Student: What is the target here, and which part of it does the binder sit on? These are the two sequences I have.
Target, an anti-sigma factor antagonist from Mycolicibacterium (possibly one domain of it): MVVLTATGVIDSTTAPALYGAAAVAVKKDPEGFVFDFTTVELLTSAGIQVLITTMRMLGPDVGFAVAADGPATSRQLETTGVTEHIGLHPTLERALDAVTGRSAQS
Starting binder, a minibinder of 83 residues: SPPSPSTLEITIILLDKNGKIKEAVTNRFDADDEDFVAKMTTIATKIAKVDEDDEEELEELLDEAEEVFMEAVRKAEAARRAQ

Tutor: Proteins of this family help bacteria control which genes are transcribed. The site combines the target's first strand, M1 to T7, with the helix from T14 to K27, plus R56 and M57 nearby. The binder's first strand, T7 to L15, pairs with the target strand through backbone H-bonds. Its two helices cover the target helix, which offers a mostly greasy surface (A17, L18, A21, V24) with K27 as a charged spot. Both the structures and the outcomes we discuss are computed, not measured.

Student: Trial 1 makes the edit I10R/I12Y/I13L/E52Q. On the binder's first strand, I10 touches target L4, A17, L18 and A21, I12 touches A21 and V24, and I13 pairs with V3 and rests against it. E52, in a loop, only comes near R56. How does it do?

Tutor: It far underperforms the starting design in silico, so nothing is kept. R10 holds on to A21 alone, Y12 moves to L4 and K28, L13 keeps just the backbone pairing, and Q52 stays merely near R56. A likely reason is that a charged arginine suits the greasy pocket around position 10 poorly, though four edits change together.

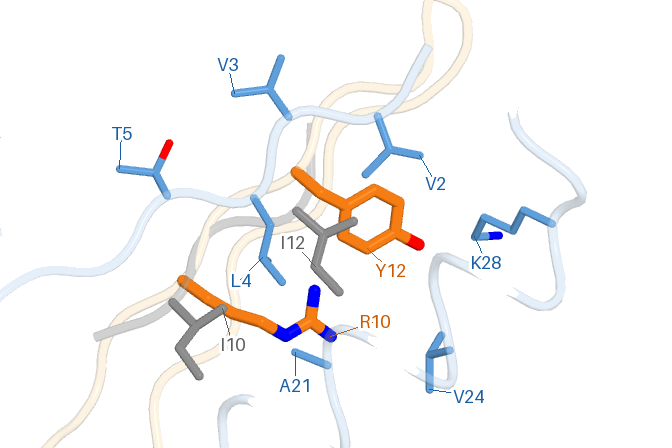
Close-up of I10R and I12Y in trial 1, with the old side chains gray, the new ones orange and target residues such as L4, A21, V24 and K28 blue. Dashes in these pictures mark polar contacts in a single prediction; the text counts only contacts that most of the models share.

Student: Trial 2 goes smaller at the same spot, with I10A/L15I/E66N. L15 ends the binder strand, pairing with target M1 and touching V3 and L96. E66, on the second helix, lies against V24 and K27 and forms a salt bridge with K27. What happens?

Tutor: This one underperforms in silico, and the starting design remains the best design so far. A10 just grazes L4, T5 and A21. I15 still pairs with M1 but leaves V3 and L96, and N66 has no salt bridge. Lost greasy contact and lost charge pairing could both contribute, and the trial can't separate them.

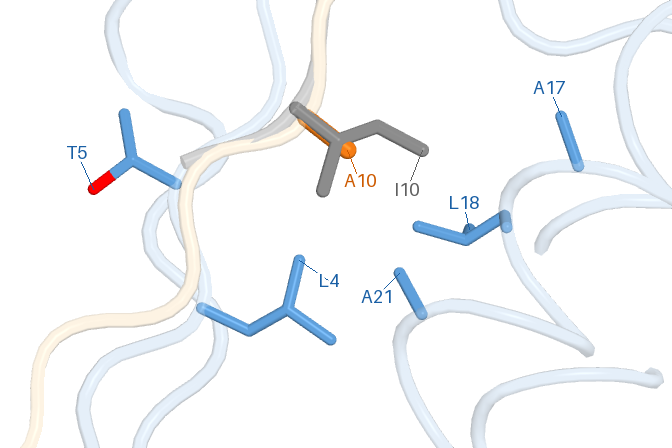
Close-up of I10A in trial 2, with target residues L4, T5, A17, L18 and A21.

Student: Trial 3 is I12R/E59R/F69Y. I12 still touches target A21 and V24, E59 on the second helix touches nothing steadily, and F69, further along that helix, covers G20, A21 and V24. Does a charge on the strand hurt again?

Tutor: Not this time: the edit outperforms the starting design in silico, so R12, R59 and Y69 are carried forward. R12 lies along L4 and A25, Y69 keeps all of F69's contacts, and R59 has no steady partner. Arginine's long side chain may be able to lie along greasy residues at position 12, but the contacts don't show which edit helps.

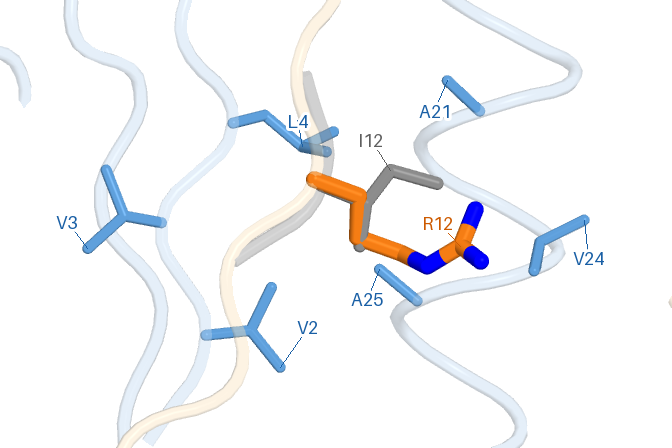
Close-up of I12R in trial 3, with target residues including L4, A21, V24 and A25.

Student: Trial 4 tries E9Y/K17E/F36L/M40F. E9 pairs with target T7 through its backbone, and K17's backbone H-bonds to R102. On the first helix, F36 covers P16 and A17, while M40 reaches P16, Y19 and G20.

Tutor: The result underperforms the best design so far, and all four edits are dropped. Y9 keeps its pairing, E17 only skims R102, L36 loses its steady contacts, and F40 trades Y19 and G20 for A17. Leucine is smaller than phenylalanine, which may be why position 36 lets go of the target, but the blame can't be pinned on that edit.

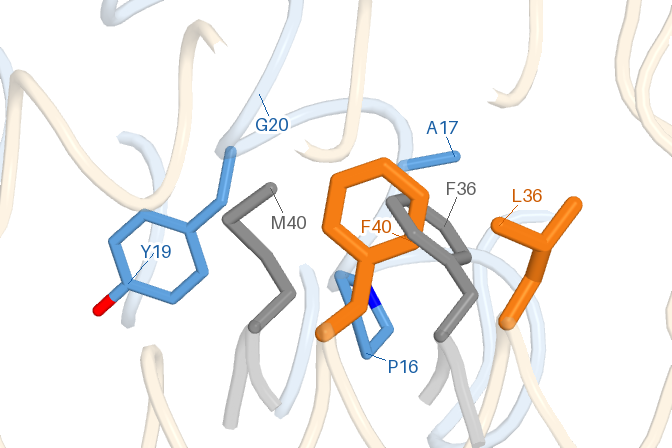
Close-up of M40F and F36L in trial 4, with target residues P16, A17, Y19 and G20.

Student: Trial 5 stays on the first helix with F36Y/A44G/I47T. F36 sits on target P16 and A17, A44 on Y19, and I47 on T53 and M57, with a backbone H-bond to R56. Is a tyrosine kinder than a leucine at 36?

Tutor: As a set, these edits underperform in silico and are not kept. Y36 does hold P16 and A17 and adds an H-bond to the backbone of P16. G44 merely brushes Y19, though, and T47 gains an H-bond to Y19 but loses M57. Threonine is smaller and more polar than isoleucine, which probably suits a greasy neighbor like M57 less.

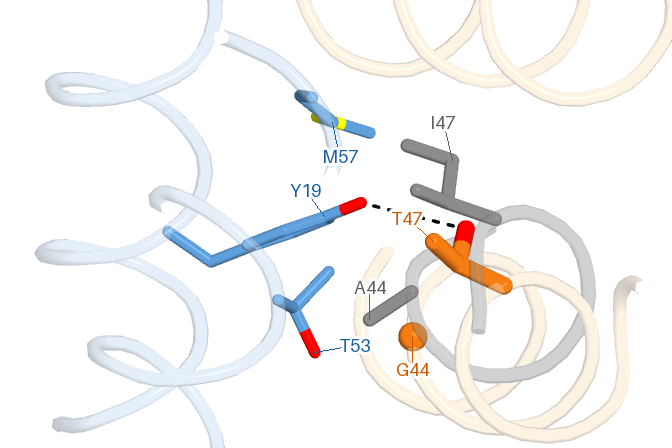
Close-up of I47T and A44G in trial 5, with target residues Y19, T53 and M57.

Student: Trial 6 looks gentle: T11S/E23D/A31N. T11 pairs with target T5 through its backbone, E23 touches nothing steadily, and A31, in a loop, rests on T13.

Tutor: It performs on par with the best design so far in silico, which therefore stays as it is. S11 keeps the pairing, D23 still has no partner, and N31 adds an H-bond to T13. Serine and aspartate are close relatives of what they replace, so little change is unsurprising; the extra H-bond brings no visible gain.

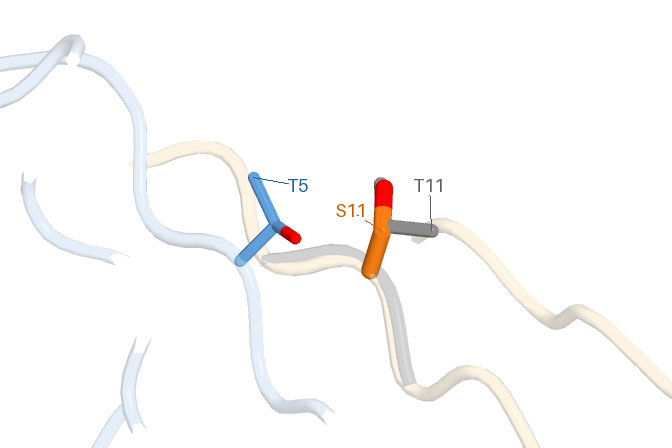
Close-up of T11S in trial 6, with target residue T5.

Student: Trial 7 is L8F/R12S/E66Y. L8, on the strand, touches target I10 and T14. R12 lies on L4 and A25, and E66 holds K27 by a salt bridge while also touching V24. Would a bigger side chain at 8 help?

Tutor: It finds more to touch, yet the design underperforms and the edits are dropped. F8 reaches A6, V9, I10, T14 and A17. Meanwhile S12 has only glancing contacts, and Y66 covers V24 and K27 without the salt bridge. The uncharged tyrosine can't replace that charge pairing, which may outweigh what F8 gains.

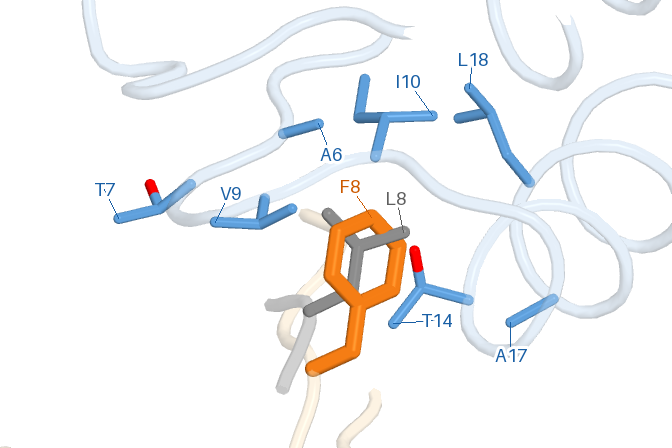
Close-up of L8F in trial 7, with target residues including A6, V9, I10, T14 and A17.

Student: Trial 8 edits the first helix, V37I/T41N. V37 touches target P16, and T41 comes close to P16 without settling on it.

Tutor: In silico, the pair outperforms the best design so far, so I37 and N41 are carried forward. I37 keeps P16 and adds T13, while N41 stays as loosely placed as T41. Isoleucine's slightly larger greasy side chain may explain the extra reach. The gain comes even though I47 and V50 lose contacts with T53 and R56.

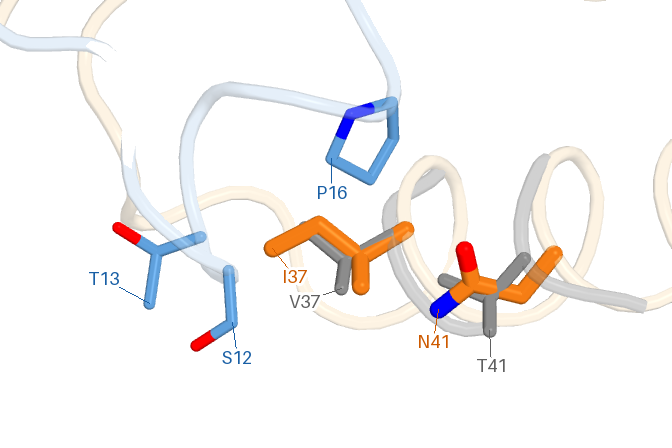
Close-up of V37I and T41N in trial 8, with target residues S12, T13 and P16.

Student: Trial 9 combines S6P/I10L/T42A. S6, just before the strand, touches target V9 and H-bonds to D11. I10 now touches A17, L18 and A21, and T42 touches nothing steadily. Isn't it risky to give up S6?

Tutor: On contacts alone it seems so, and P6 does lose both. Even so, the design outperforms its predecessor in silico, and P6, L10 and A42 are carried forward. L10 swaps A21 for A6 while keeping A17 and L18. Leucine is as greasy as isoleucine, which fits this pocket, but the contacts don't really account for the gain.

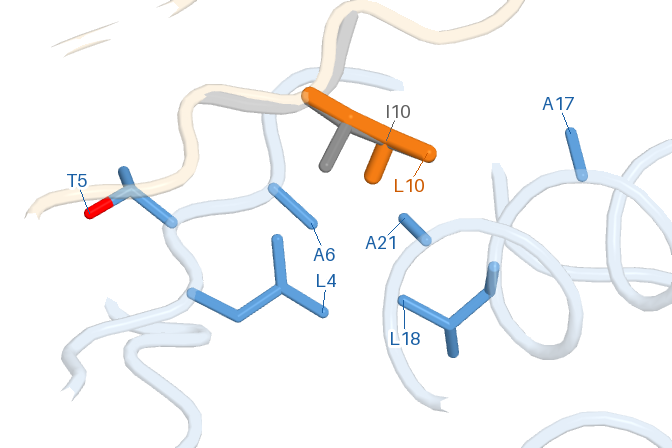
Close-up of I10L in trial 9, with target residues including A6, A17, L18 and A21.

Student: Trial 10 is K22L/A31G/D51P/E52D. K22, on the second strand, and D51, in a loop, have no steady target contact. A31 rests on T13, and E52 only approaches R56.

Tutor: Here too the new version outperforms in silico, and L22, G31, P51 and D52 are carried forward. D52 now forms a salt bridge with R56, G31 just grazes T13 and T14, and L22 and P51 still touch nothing. The new pairing of opposite charges is a plausible source of the gain, though the trial doesn't isolate it.

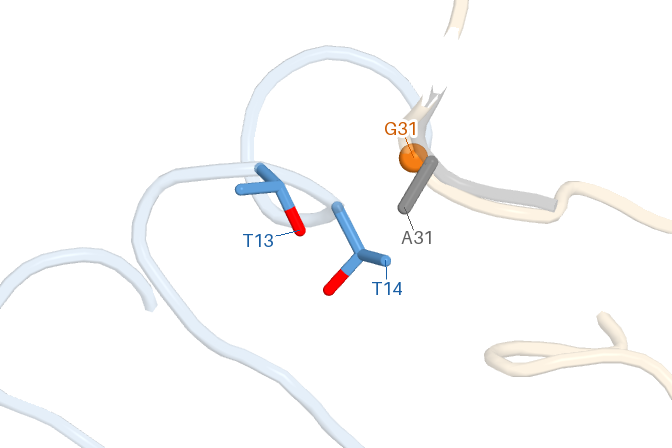
Close-up of A31G in trial 10, with target residues T13 and T14.

Student: Trial 11 proposes A44E/R59E/Y69V. A44 sits on target Y19, R59 now has a salt bridge with D29, and Y69 covers A17, G20, A21 and V24.

Tutor: That underperforms the best design so far, and none of it is kept. E44 still touches Y19, E59 has no steady contact, and V69 keeps only G20. Two losses stand out: glutamate has the same charge as D29, and valine is much smaller than tyrosine.

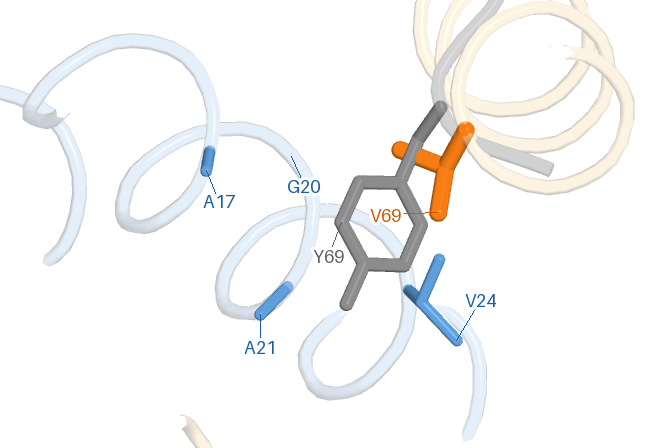
Close-up of Y69V in trial 11, with target residues A17, G20, A21 and V24.

Student: Trial 12 brings arginine back to position 10, with L10R/F29L/A65G. L10 touches target A6, A17 and L18, F29 on the second strand touches A17, and A65 on the second helix comes near A23.

Tutor: It far underperforms in silico, and the edits are dropped. The modelling doesn't settle on a trustworthy placement of the binder, so there are no new contacts to read. As in trial 1, a charge among greasy residues is a reasonable suspect, but F29L and A65G change too.

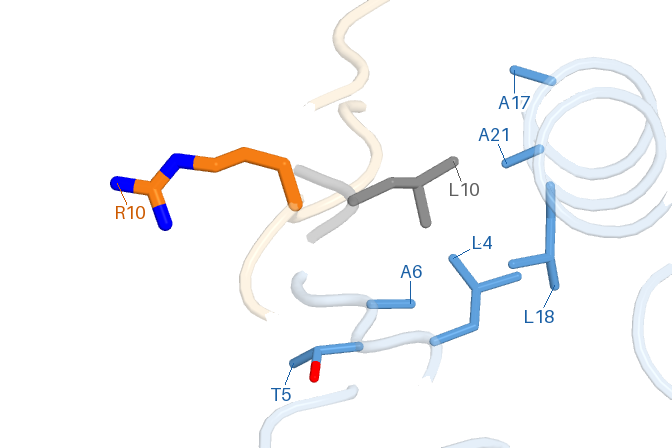
Close-up of L10R in trial 12, with target residues including A6, A17, L18 and A21.

Student: Trial 13 is N27D/M70H. Neither N27, on the second strand, nor M70, near the end of the second helix, has a steady target contact.

Tutor: The outcome is level with the best design so far, which is left unchanged. D27 still touches nothing, and H70 only skims V24. Both positions lie outside the main contact area, so a small effect makes sense.

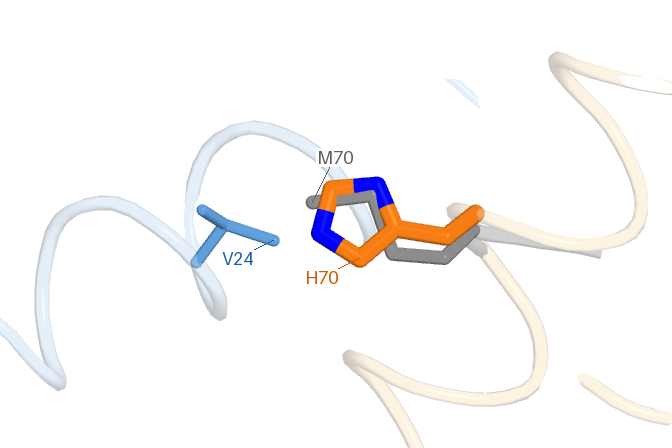
Close-up of M70H in trial 13, with target residue V24.

Student: Trial 14 is S4N/E60R. S4 is in the loop before the strand and E60 is on the second helix, and neither touches the target steadily. Does reversing a charge at 60 matter?

Tutor: Apparently not: in silico this is again a match for the best design so far, and nothing is carried forward. N4 and R60 remain without partners. With no target charge in steady contact, the reversal at 60 has little to act on.

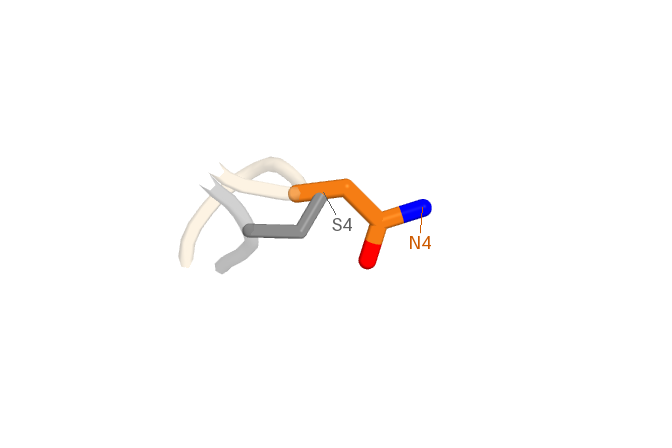
Close-up of S4N in trial 14, where no target residue is close enough to be drawn.

Student: Trial 15 is L15F/F29V/L62K. L15 pairs with target M1 and touches L96, F29 touches A17, and L62, on the second helix, sits among A23, K27 and M57.

Tutor: The design far underperforms in silico, and all three edits are rejected. F15 keeps the pairing but swaps L96 for V3, and V29 stays on A17. K62 touches V26, K27 and M57 and H-bonds to the backbone of M57. Lysine beside the target's own K27 brings two positive charges together, a likely cost, though not a proven one.

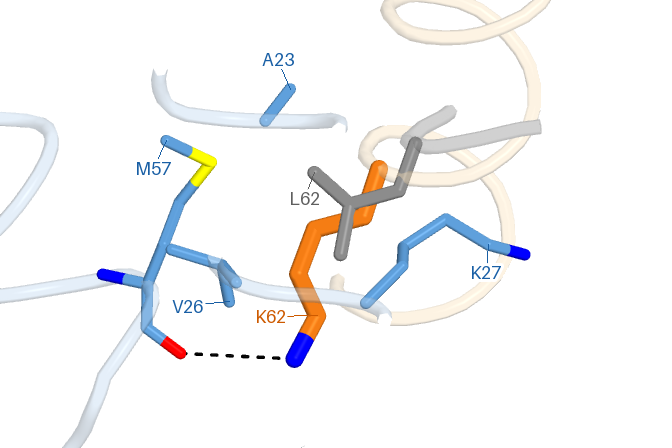
Close-up of L62K in trial 15, with target residues A23, V26, K27 and M57.

Student: Trial 16 is E9R/Y69S. E9 pairs with target T7 through its backbone, and Y69 covers A17, G20, A21 and V24.

Tutor: It far underperforms the best design so far, which stays in place. R9 keeps the pairing and also touches T7's side, but S69 retains only G20. Serine is small and polar, so losing tyrosine's broad contact is the likelier problem.

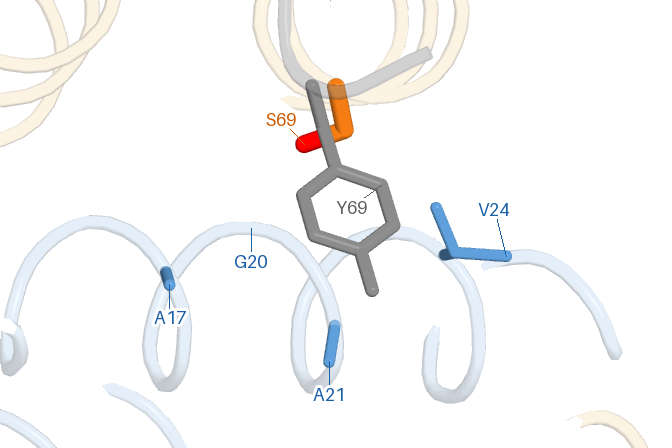
Close-up of Y69S in trial 16, with target residues A17, G20, A21 and V24.

Student: Trial 17 is D52N/A65N. D52 holds target R56 by a salt bridge, and A65 comes near A23.

Tutor: The edit underperforms in silico and isn't kept. N65 gains an H-bond to the backbone of G20 and touches A23, but N52 has no steady contact. Asparagine carries no charge, so the salt bridge goes, and the new H-bond doesn't appear to make up for it.

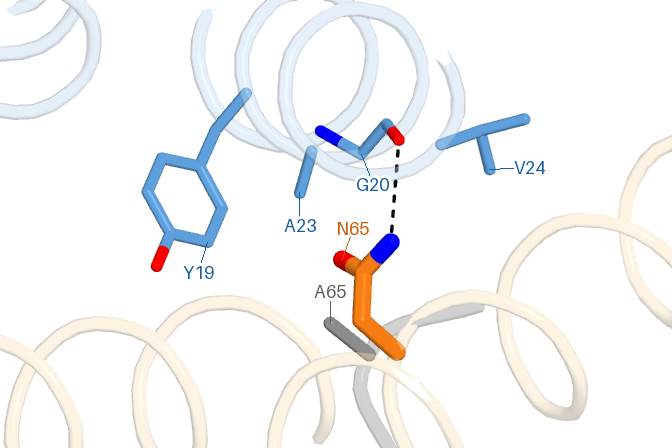
Close-up of A65N in trial 17, with target residues Y19, G20, A23 and V24.

Student: So which design ends up on top?

Tutor: The one from trial 10, which combines the edits kept in trials 3, 8, 9 and 10. It far outperforms the starting design in silico, and its modelled interface is confident. Whether it really binds is unknown.
Final binder: SPPSPPTLELTRILLDKNGKILEAVTNRFDGDDEDFIAKMNAIATKIAKVPDDDEEELRELLDEAEEVYMEAVRKAEAARRAQ

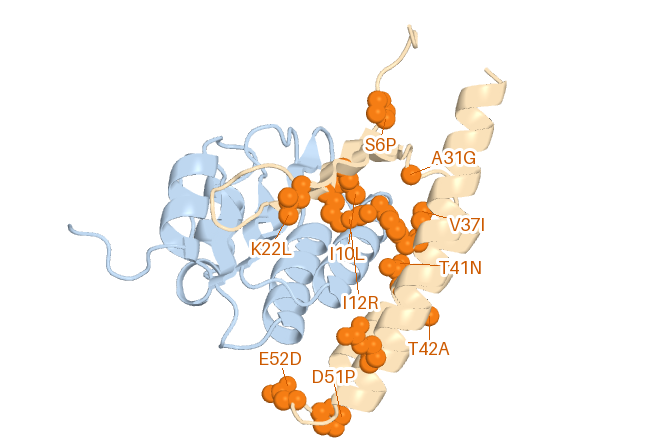
The whole final complex, with the target pale blue, the binder pale orange and the side chains that differ from the start shown as orange spheres.

Student: What does this target want from a binder, then?

Tutor: The predictions favor four things, with the caution that every trial changes several residues at once.

First, keep the greasy core. Position 10 wants leucine or isoleucine against target A17 and L18; the sets with alanine or arginine there all lose. F36, M40 and I47 on the first helix and L62 on the second are best left large and greasy, and I37 fits beside T13 and P16.

Second, keep a large aromatic at 69. Phenylalanine and tyrosine both cover G20, A21 and V24, while the sets with valine or serine lose.

Third, match charges at the rim: E66 with K27, D52 with R56 and R59 with D29. Sets that remove any of these pairings lose. R12 is favored too, though its contacts are mostly greasy.

Fourth, keep the strand pairing, but don't rely on it. It survives in several losing designs, so side chains must do their part.

Avoid charge in the pocket at 10, a lysine at 62 beside K27, and small residues at 69. Don't simply count contacts either: F8 and N65 each gain some in designs that lose. Positions away from the target, such as 4, 23, 27 and 60, seem tolerant to the changes tried.